# Fitting a minibinder to a dinitrogenase cofactor biosynthesis domain

The surface this binder covers is mostly helical. One stretch of the target offers glycine, alanine and valine alongside histidine, arginine and lysine, and a second adds threonines and a methionine. The target is a dinitrogenase iron-molybdenum cofactor biosynthesis domain-containing protein from Actinomycetota, and the 88-residue minibinder meets it with helices 2 and 4.

Target sequence: MIIATPIDPEGRSAHSWGKAQWIGVADVRDGSVADWTVHEVRWDESHDAGTHGSHHARVVRFLKEQQIEAVVVDHVGDGMARTLHTMGIPTLQSSPGYAQASVLAALRGHHL

Starting binder: MRRFSREQEELLREAAEEATEGLSPERAESLREFLEELLRAAGMSPRALRAFLRRLRAFLARISGLPEEERVSGLYYFIVRAYVGIDQ

Structure prediction before any mutation:
Amino acid sequence: MIIATPIDPEGRSAHSWGKAQWIGVADVRDGSVADWTVHEVRWDESHDAGTHGSHHARVVRFLKEQQIEAVVVDHVGDGMARTLHTMGIPTLQSSPGYAQASVLAALRGHHL
Amino acid sequence: MRRFSREQEELLREAAEEATEGLSPERAESLREFLEELLRAAGMSPRALRAFLRRLRAFLARISGLPEEERVSGLYYFIVRAYVGIDQ
């Protein structure tokens, strides 16, 4: 399962999805992170550039091109939440600490 | 980035012009950028772009009575659905 989550430079969970500087993408298999890729997306810069359409398009393109199946986040704005819903991408609650552990914890909490 | 043919560029321009008609300049610019970037990234054929344009026209007729903010919001999600292929 391919999971995206915002991260900081140390690989910890970051607060905001829409203004993230980095996104970690986990391939989670059998309850563990089989692959981990860090993308420097600079959405904080595109968010503040004054062209919401271009920024929004970059986020949507990332989600589709990376084949993201769920996002693990602390906070997402209402517009982006609706976009994720429209794309069929569930949002799961992140936890503080290292992002890979947060992803695994979120998946365990979601799975019954 | 995929290069569109002349026909694809004309259809894309037509879709952007119709989607943004009557919007304030700032909202029109943002929506045009969103539409153009996503439909190019999808690599839509001329046939797919014509089908998109037909659906866009029907959608625009349905939302014509709404406030500008709601029309713009609806158009963003209409374009997302086309990009991910939900309407196919």

Structures and outcomes here are all computed, with a prediction model's score standing in for an assay. Each mutant is compared with the parent sequence, meaning the best design so far, and every substitution is in the binder.

## 1. What does E37N do to a charged pair?

E37, on helix 2, rests against target A57 and R61 and forms a salt bridge with the arginine. The mutant ranks worse. N37 keeps A57 and hydrogen bonds to R61, but a neutral amide is probably a poor substitute for the charge. A new salt bridge from binder D87 to target K64 does not make up the difference.

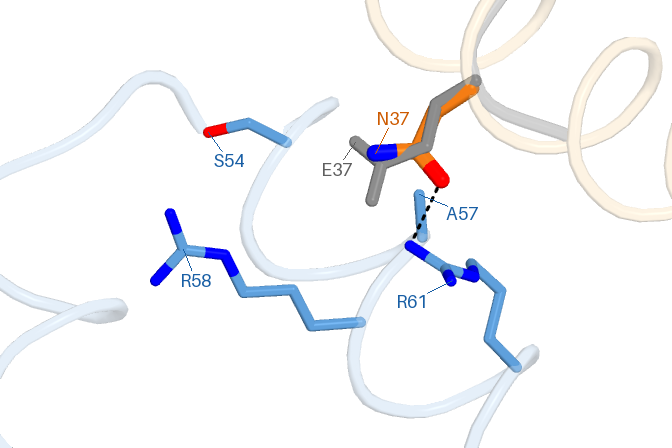
E37N near target S54, A57, R58 and R61, with the old side chain gray, the new one orange and target residues blue. Dashes in these pictures mark polar contacts in a single prediction; only those that persist from model to model count as bonds in the text.

## 2. How does E33D/V84L affect the two ends of the interface?

E33 on helix 2 touches target T51, in a loop, while V84 on helix 4 touches target M87. This mutant ranks better and becomes the parent sequence.

The shorter D33 hydrogen bonds to T51 and also meets S54, and the longer L84 reaches K64 as well as M87. Binder E37 trades its salt bridge for a hydrogen bond to target S54, so that bridge is evidently dispensable here. Either substitution, or both, could account for the gain.

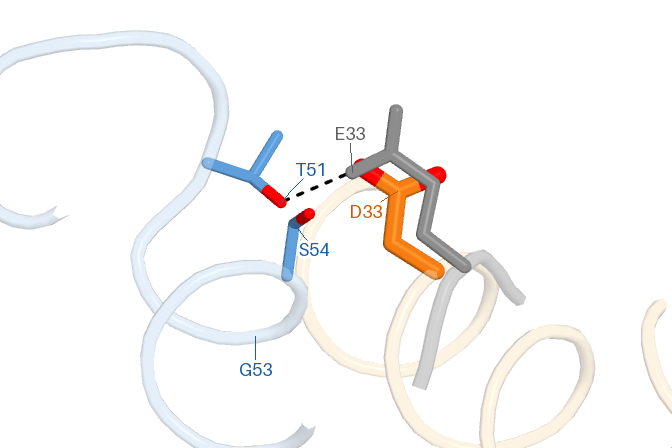
E33D with target T51, G53 and S54.

## 3. What happens to helix 2 with F34Y/L38A?

F34 lies across target G53, H56, A57 and V60, and L38, a turn later, covers A57, V60 and R61. The pair is predicted to be strongly deleterious. The binder adopts a different pose, with Y34 against V60 and K64 and A38 making no lasting contact. Adding a hydroxyl and removing hydrophobic bulk may each disturb the fit.

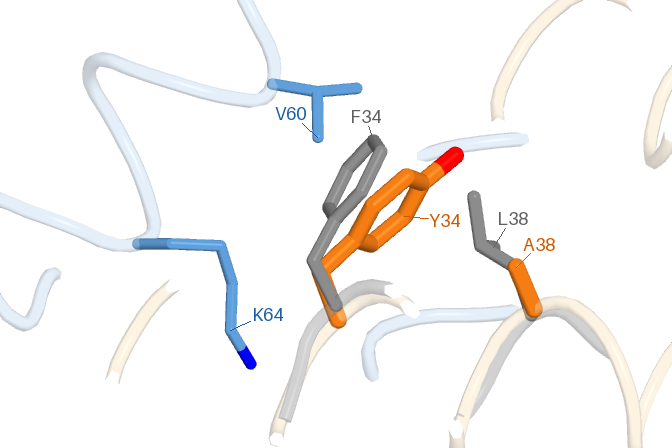
F34Y/L38A with target V60 and K64, the old binder laid onto the new pose.

## 4. How does helix 4 respond to S73T/L84G?

S73 only grazes target R82, whereas L84 sits against K64 and M87. By the score, the mutant is inferior. T73 stays as marginal as the serine, while G84 loses M87 and just brushes K64. Glycine is the likelier cause, since it removes a hydrophobic side chain and tends to destabilize helices, though neither change is tested alone.

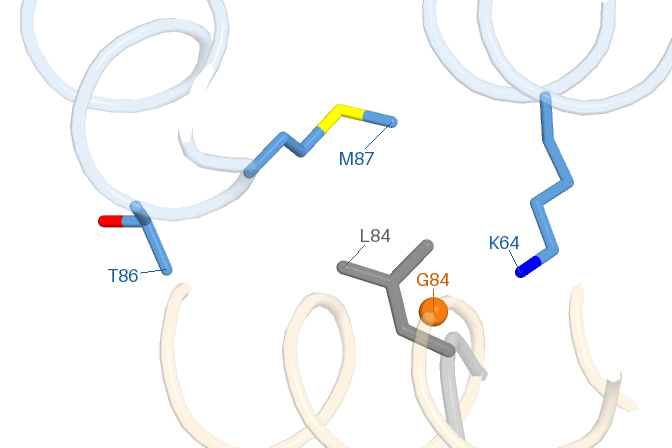
L84G with target K64, T86 and M87.

## 5. What does F34L do on its own?

The F34 ring spans target G53, H56, A57 and V60. With leucine in its place, the design ranks worse. L34 holds the first three but no longer reaches V60. Glycine and alanine leave a shallow surface on the target helix, which a broad ring probably covers better than a branched chain.

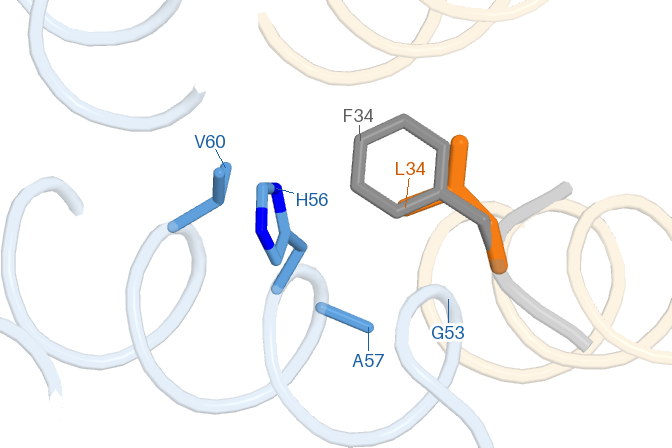
F34L with target G53, H56, A57 and V60.

## 6. Does R81H matter at the edge of the site?

R81, on helix 4, makes only glancing contact with target T86 in the parent sequence. The substitution is predicted to be deleterious. H81 actually sits more closely against T86, so the contacts do not explain the result. Arginine's positive charge or its stronger preference for helices may matter more.

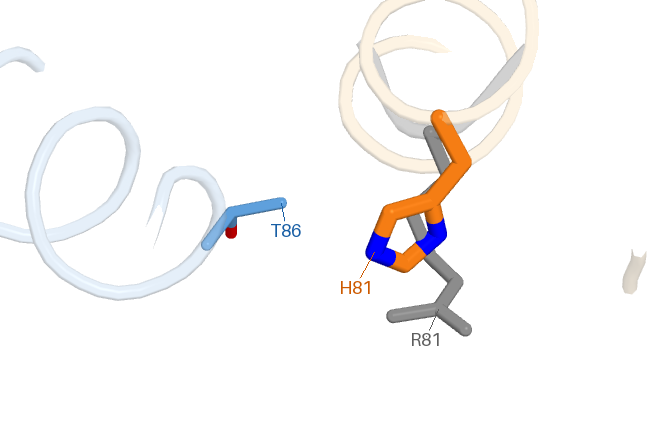
R81H beside target T86.

## 7. What comes of combining F34L/S73A?

This mutant changes both the ring lying over target G53, H56, A57 and V60 and the serine skimming R82. It is inferior to the parent sequence. L34 again misses V60, and A73 remains peripheral. Binder Y76 gains hydrogen bonds to target H56 and T83, but these apparently cannot offset the cost already seen for F34L alone.

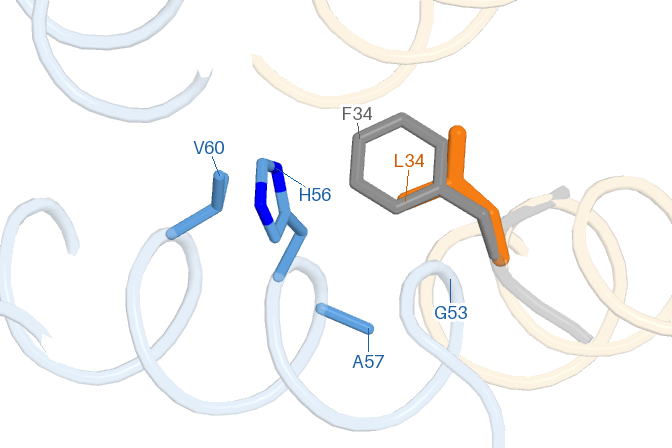
F34L, in the double mutant, with target G53, H56, A57 and V60.

## 8. How does L38F/A41E suit the region around target R61?

L38 contacts target A57, V60 and R61, and A41, further along helix 2, also leans on R61. The mutant ranks far worse. The model cannot place the binder with confidence, so there are no new contacts to interpret. Glutamate beside arginine looks attractive on paper, but both substitutions add bulk and may crowd the helices.

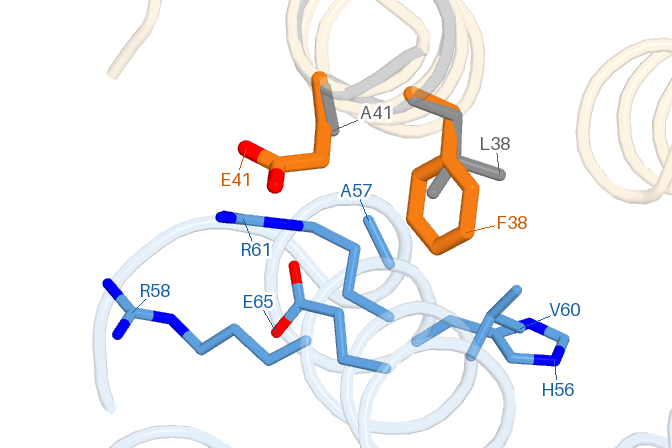
L38F/A41E laid onto the earlier design's pose, with target H56, A57, R58, V60, R61 and E65.

## 9. What is the net effect of F34M/S73E?

In the parent sequence, F34 covers target G53, H56, A57 and V60, and S73 lies at the fringe of R82. Together the substitutions are predicted to be deleterious.

E73 forms a salt bridge with R82, and binder E37 returns from target S54 to its bridge with R61. M34, however, touches only G53 and H56. Lost hydrophobic coverage plausibly outweighs the charge pairs, which often contribute little when exposed to water.

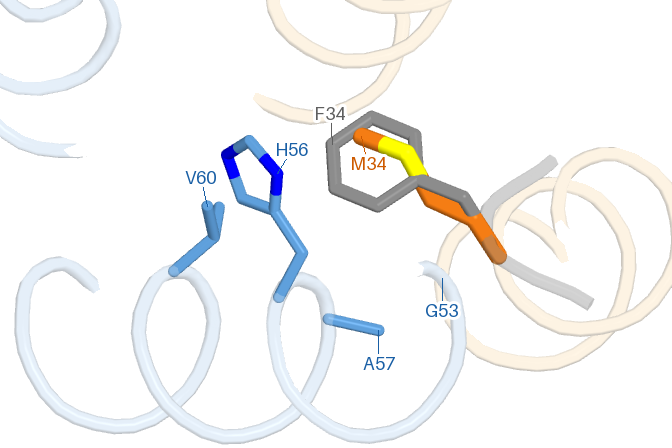
F34M with target G53, H56, A57 and V60.

## 10. What does Y83F reveal about a hydroxyl?

Y83, on helix 4, lies against target V60, R61 and K64, and its backbone hydrogen bonds to K64. Phenylalanine ranks worse. F83 touches the same three residues but lacks the backbone bond. The hydroxyl does not make that bond, so its role may be indirect, perhaps positioning the ring or suiting the polar surroundings.

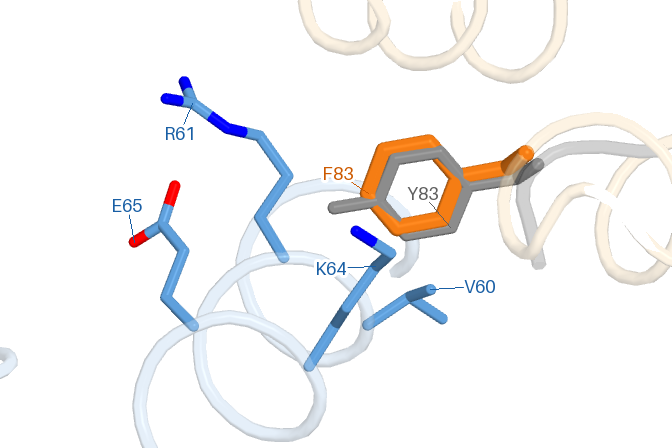
Y83F with target V60, R61, K64 and E65.

## 11. What if Y83D puts a charge there?

The same tyrosine covers target V60 and the long side chains of R61 and K64. This mutant is far inferior by the score. D83 keeps the backbone bond and adds a salt bridge to K64, but it gives up V60 and R61, and binder L38 loses R61 too. The ring's packing seems to be worth much more than a charge pair.

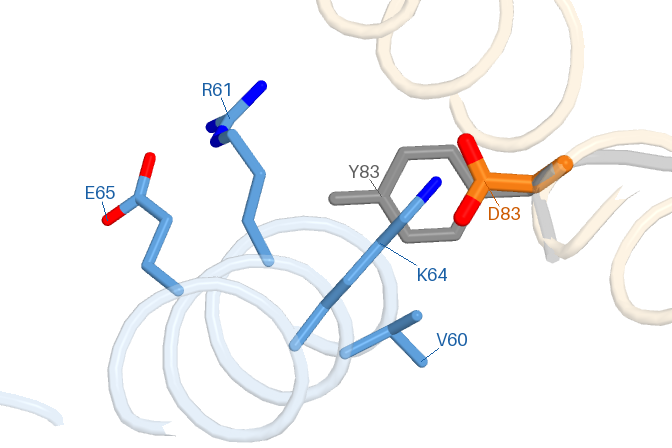
Y83D with target V60, R61, K64 and E65.

## 12. How does V80Y sit in helix 4?

V80 is a compact side chain resting on target T86. Tyrosine is predicted to be highly deleterious. The pose changes, and Y80 meets target G53, H56, A57 and T83, hydrogen bonding to H56 and T83. The first three are residues that binder F34 covers in the parent sequence, which suggests the new ring finds room only by disrupting that arrangement.

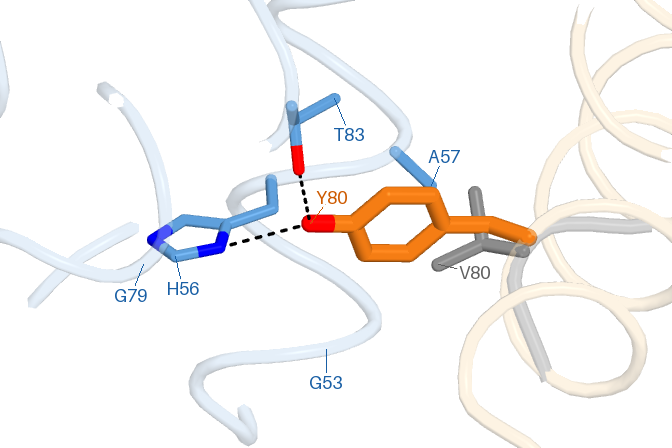
V80Y with target G53, H56, A57, G79 and T83, the old binder laid onto the new pose.

## 13. What does reversing a charge with R81E do?

R81 has just its light contact with target T86. The reversal ranks worse. E81 touches T86 just as lightly, so the contacts again offer no explanation. Histidine and glutamate both remove a positive charge, which may be useful to the binder's own fold or to longer-range electrostatics.

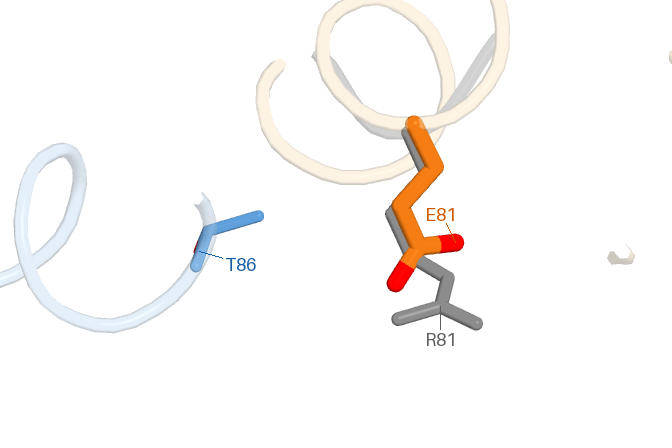
R81E beside target T86.

## 14. What follows from Y77A?

Y77, on helix 4, rests on target T86 in the parent sequence. Alanine is predicted to be beneficial, and Y77A is carried forward. A77 hardly reaches T86, so no added contact accounts for the gain. Alanine favors helices, and removing the bulky ring may let helix 4 settle more comfortably.

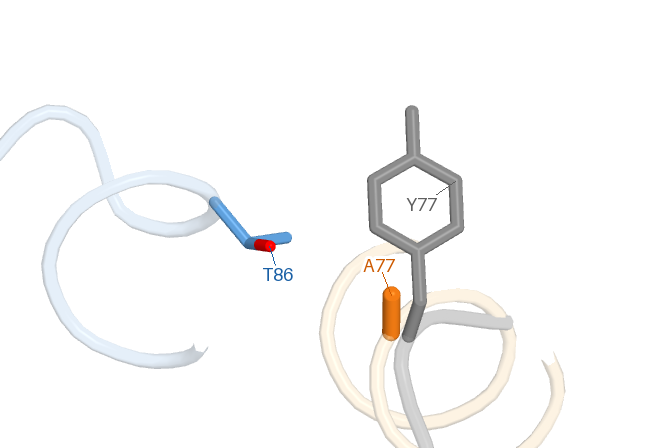
Y77A beside target T86.

## 15. How does the interface take F34S/L38I?

Between them, F34 and L38 cover target G53, H56, A57, V60 and R61. The mutant ranks far below the parent sequence, and no reliable binding arrangement emerges. Serine removes the ring, while isoleucine branches closer to the backbone than leucine does. Given the other results at position 34, losing the ring probably contributes, but the two effects cannot be separated.

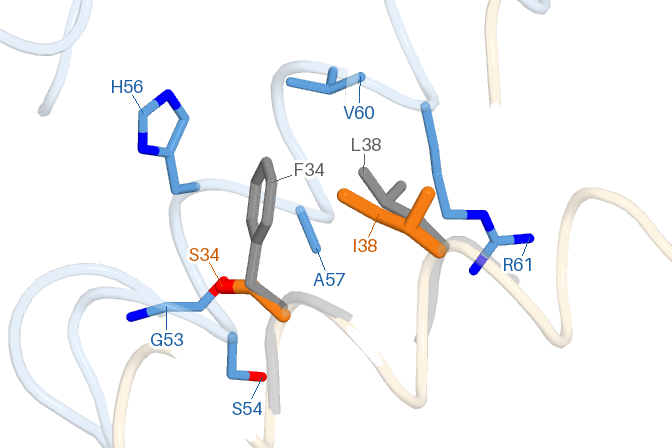
F34S/L38I laid onto the earlier design's pose, with target G53, S54, H56, A57, V60 and R61.

## 16. What does one more carbon do in V80I?

V80 now touches target T86 and M87. The substitution is predicted to be neutral, and valine stays. I80 keeps T86 and exchanges M87 for T83, apparently an even trade. The position seems to accept a slightly larger aliphatic side chain, though not a tyrosine.

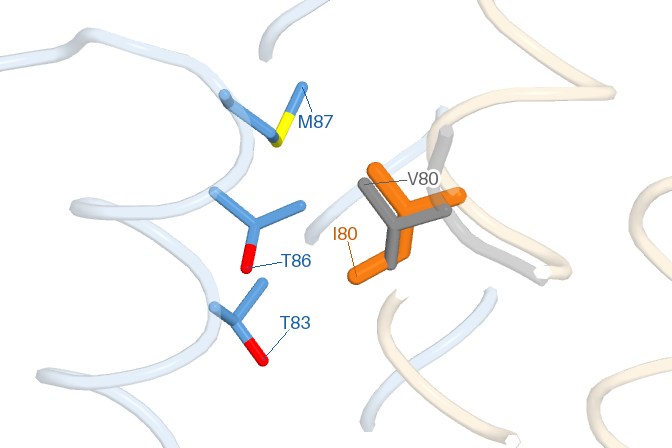
V80I with target T83, T86 and M87.

## What does this target want from a binder?

The best design carries E33D/Y77A/V84L. It ranks far better than the starting binder, and its interface is predicted with confidence.

Final binder: MRRFSREQEELLREAAEEATEGLSPERAESLRDFLEELLRAAGMSPRALRAFLRRLRAFLARISGLPEEERVSGLYAFIVRAYLGIDQ

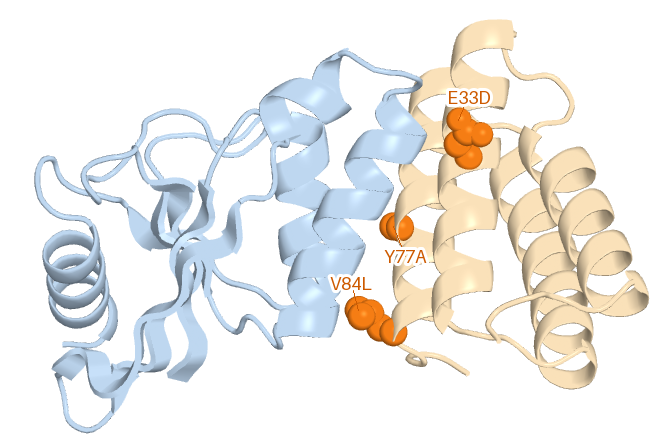
The final complex, with the target pale blue, the binder pale orange and side chains that differ from the start as orange spheres.

The predictions favor a hydrophobic center over target G53, H56, A57, V60 and R61. Binder position 34 does best with phenylalanine and position 83 with tyrosine. L38 and the small A41 complete this patch, although they were only changed alongside other substitutions.

Near target T86 and M87, the predictions favor valine or isoleucine at binder position 80 and alanine over tyrosine at 77, with arginine kept at 81. Leucine at 84 spans target K64 and M87, while at the other end binder D33 and E37 hydrogen bond to target T51 and S54. The support for D33 and L84 comes from their joint result.

The changes to avoid are shrinking the rings at binder positions 34 and 83, putting a large aromatic at 80, and giving up hydrophobic coverage for a salt bridge. In these models, extra polar contacts do not rescue a design that fits the center of the site less well.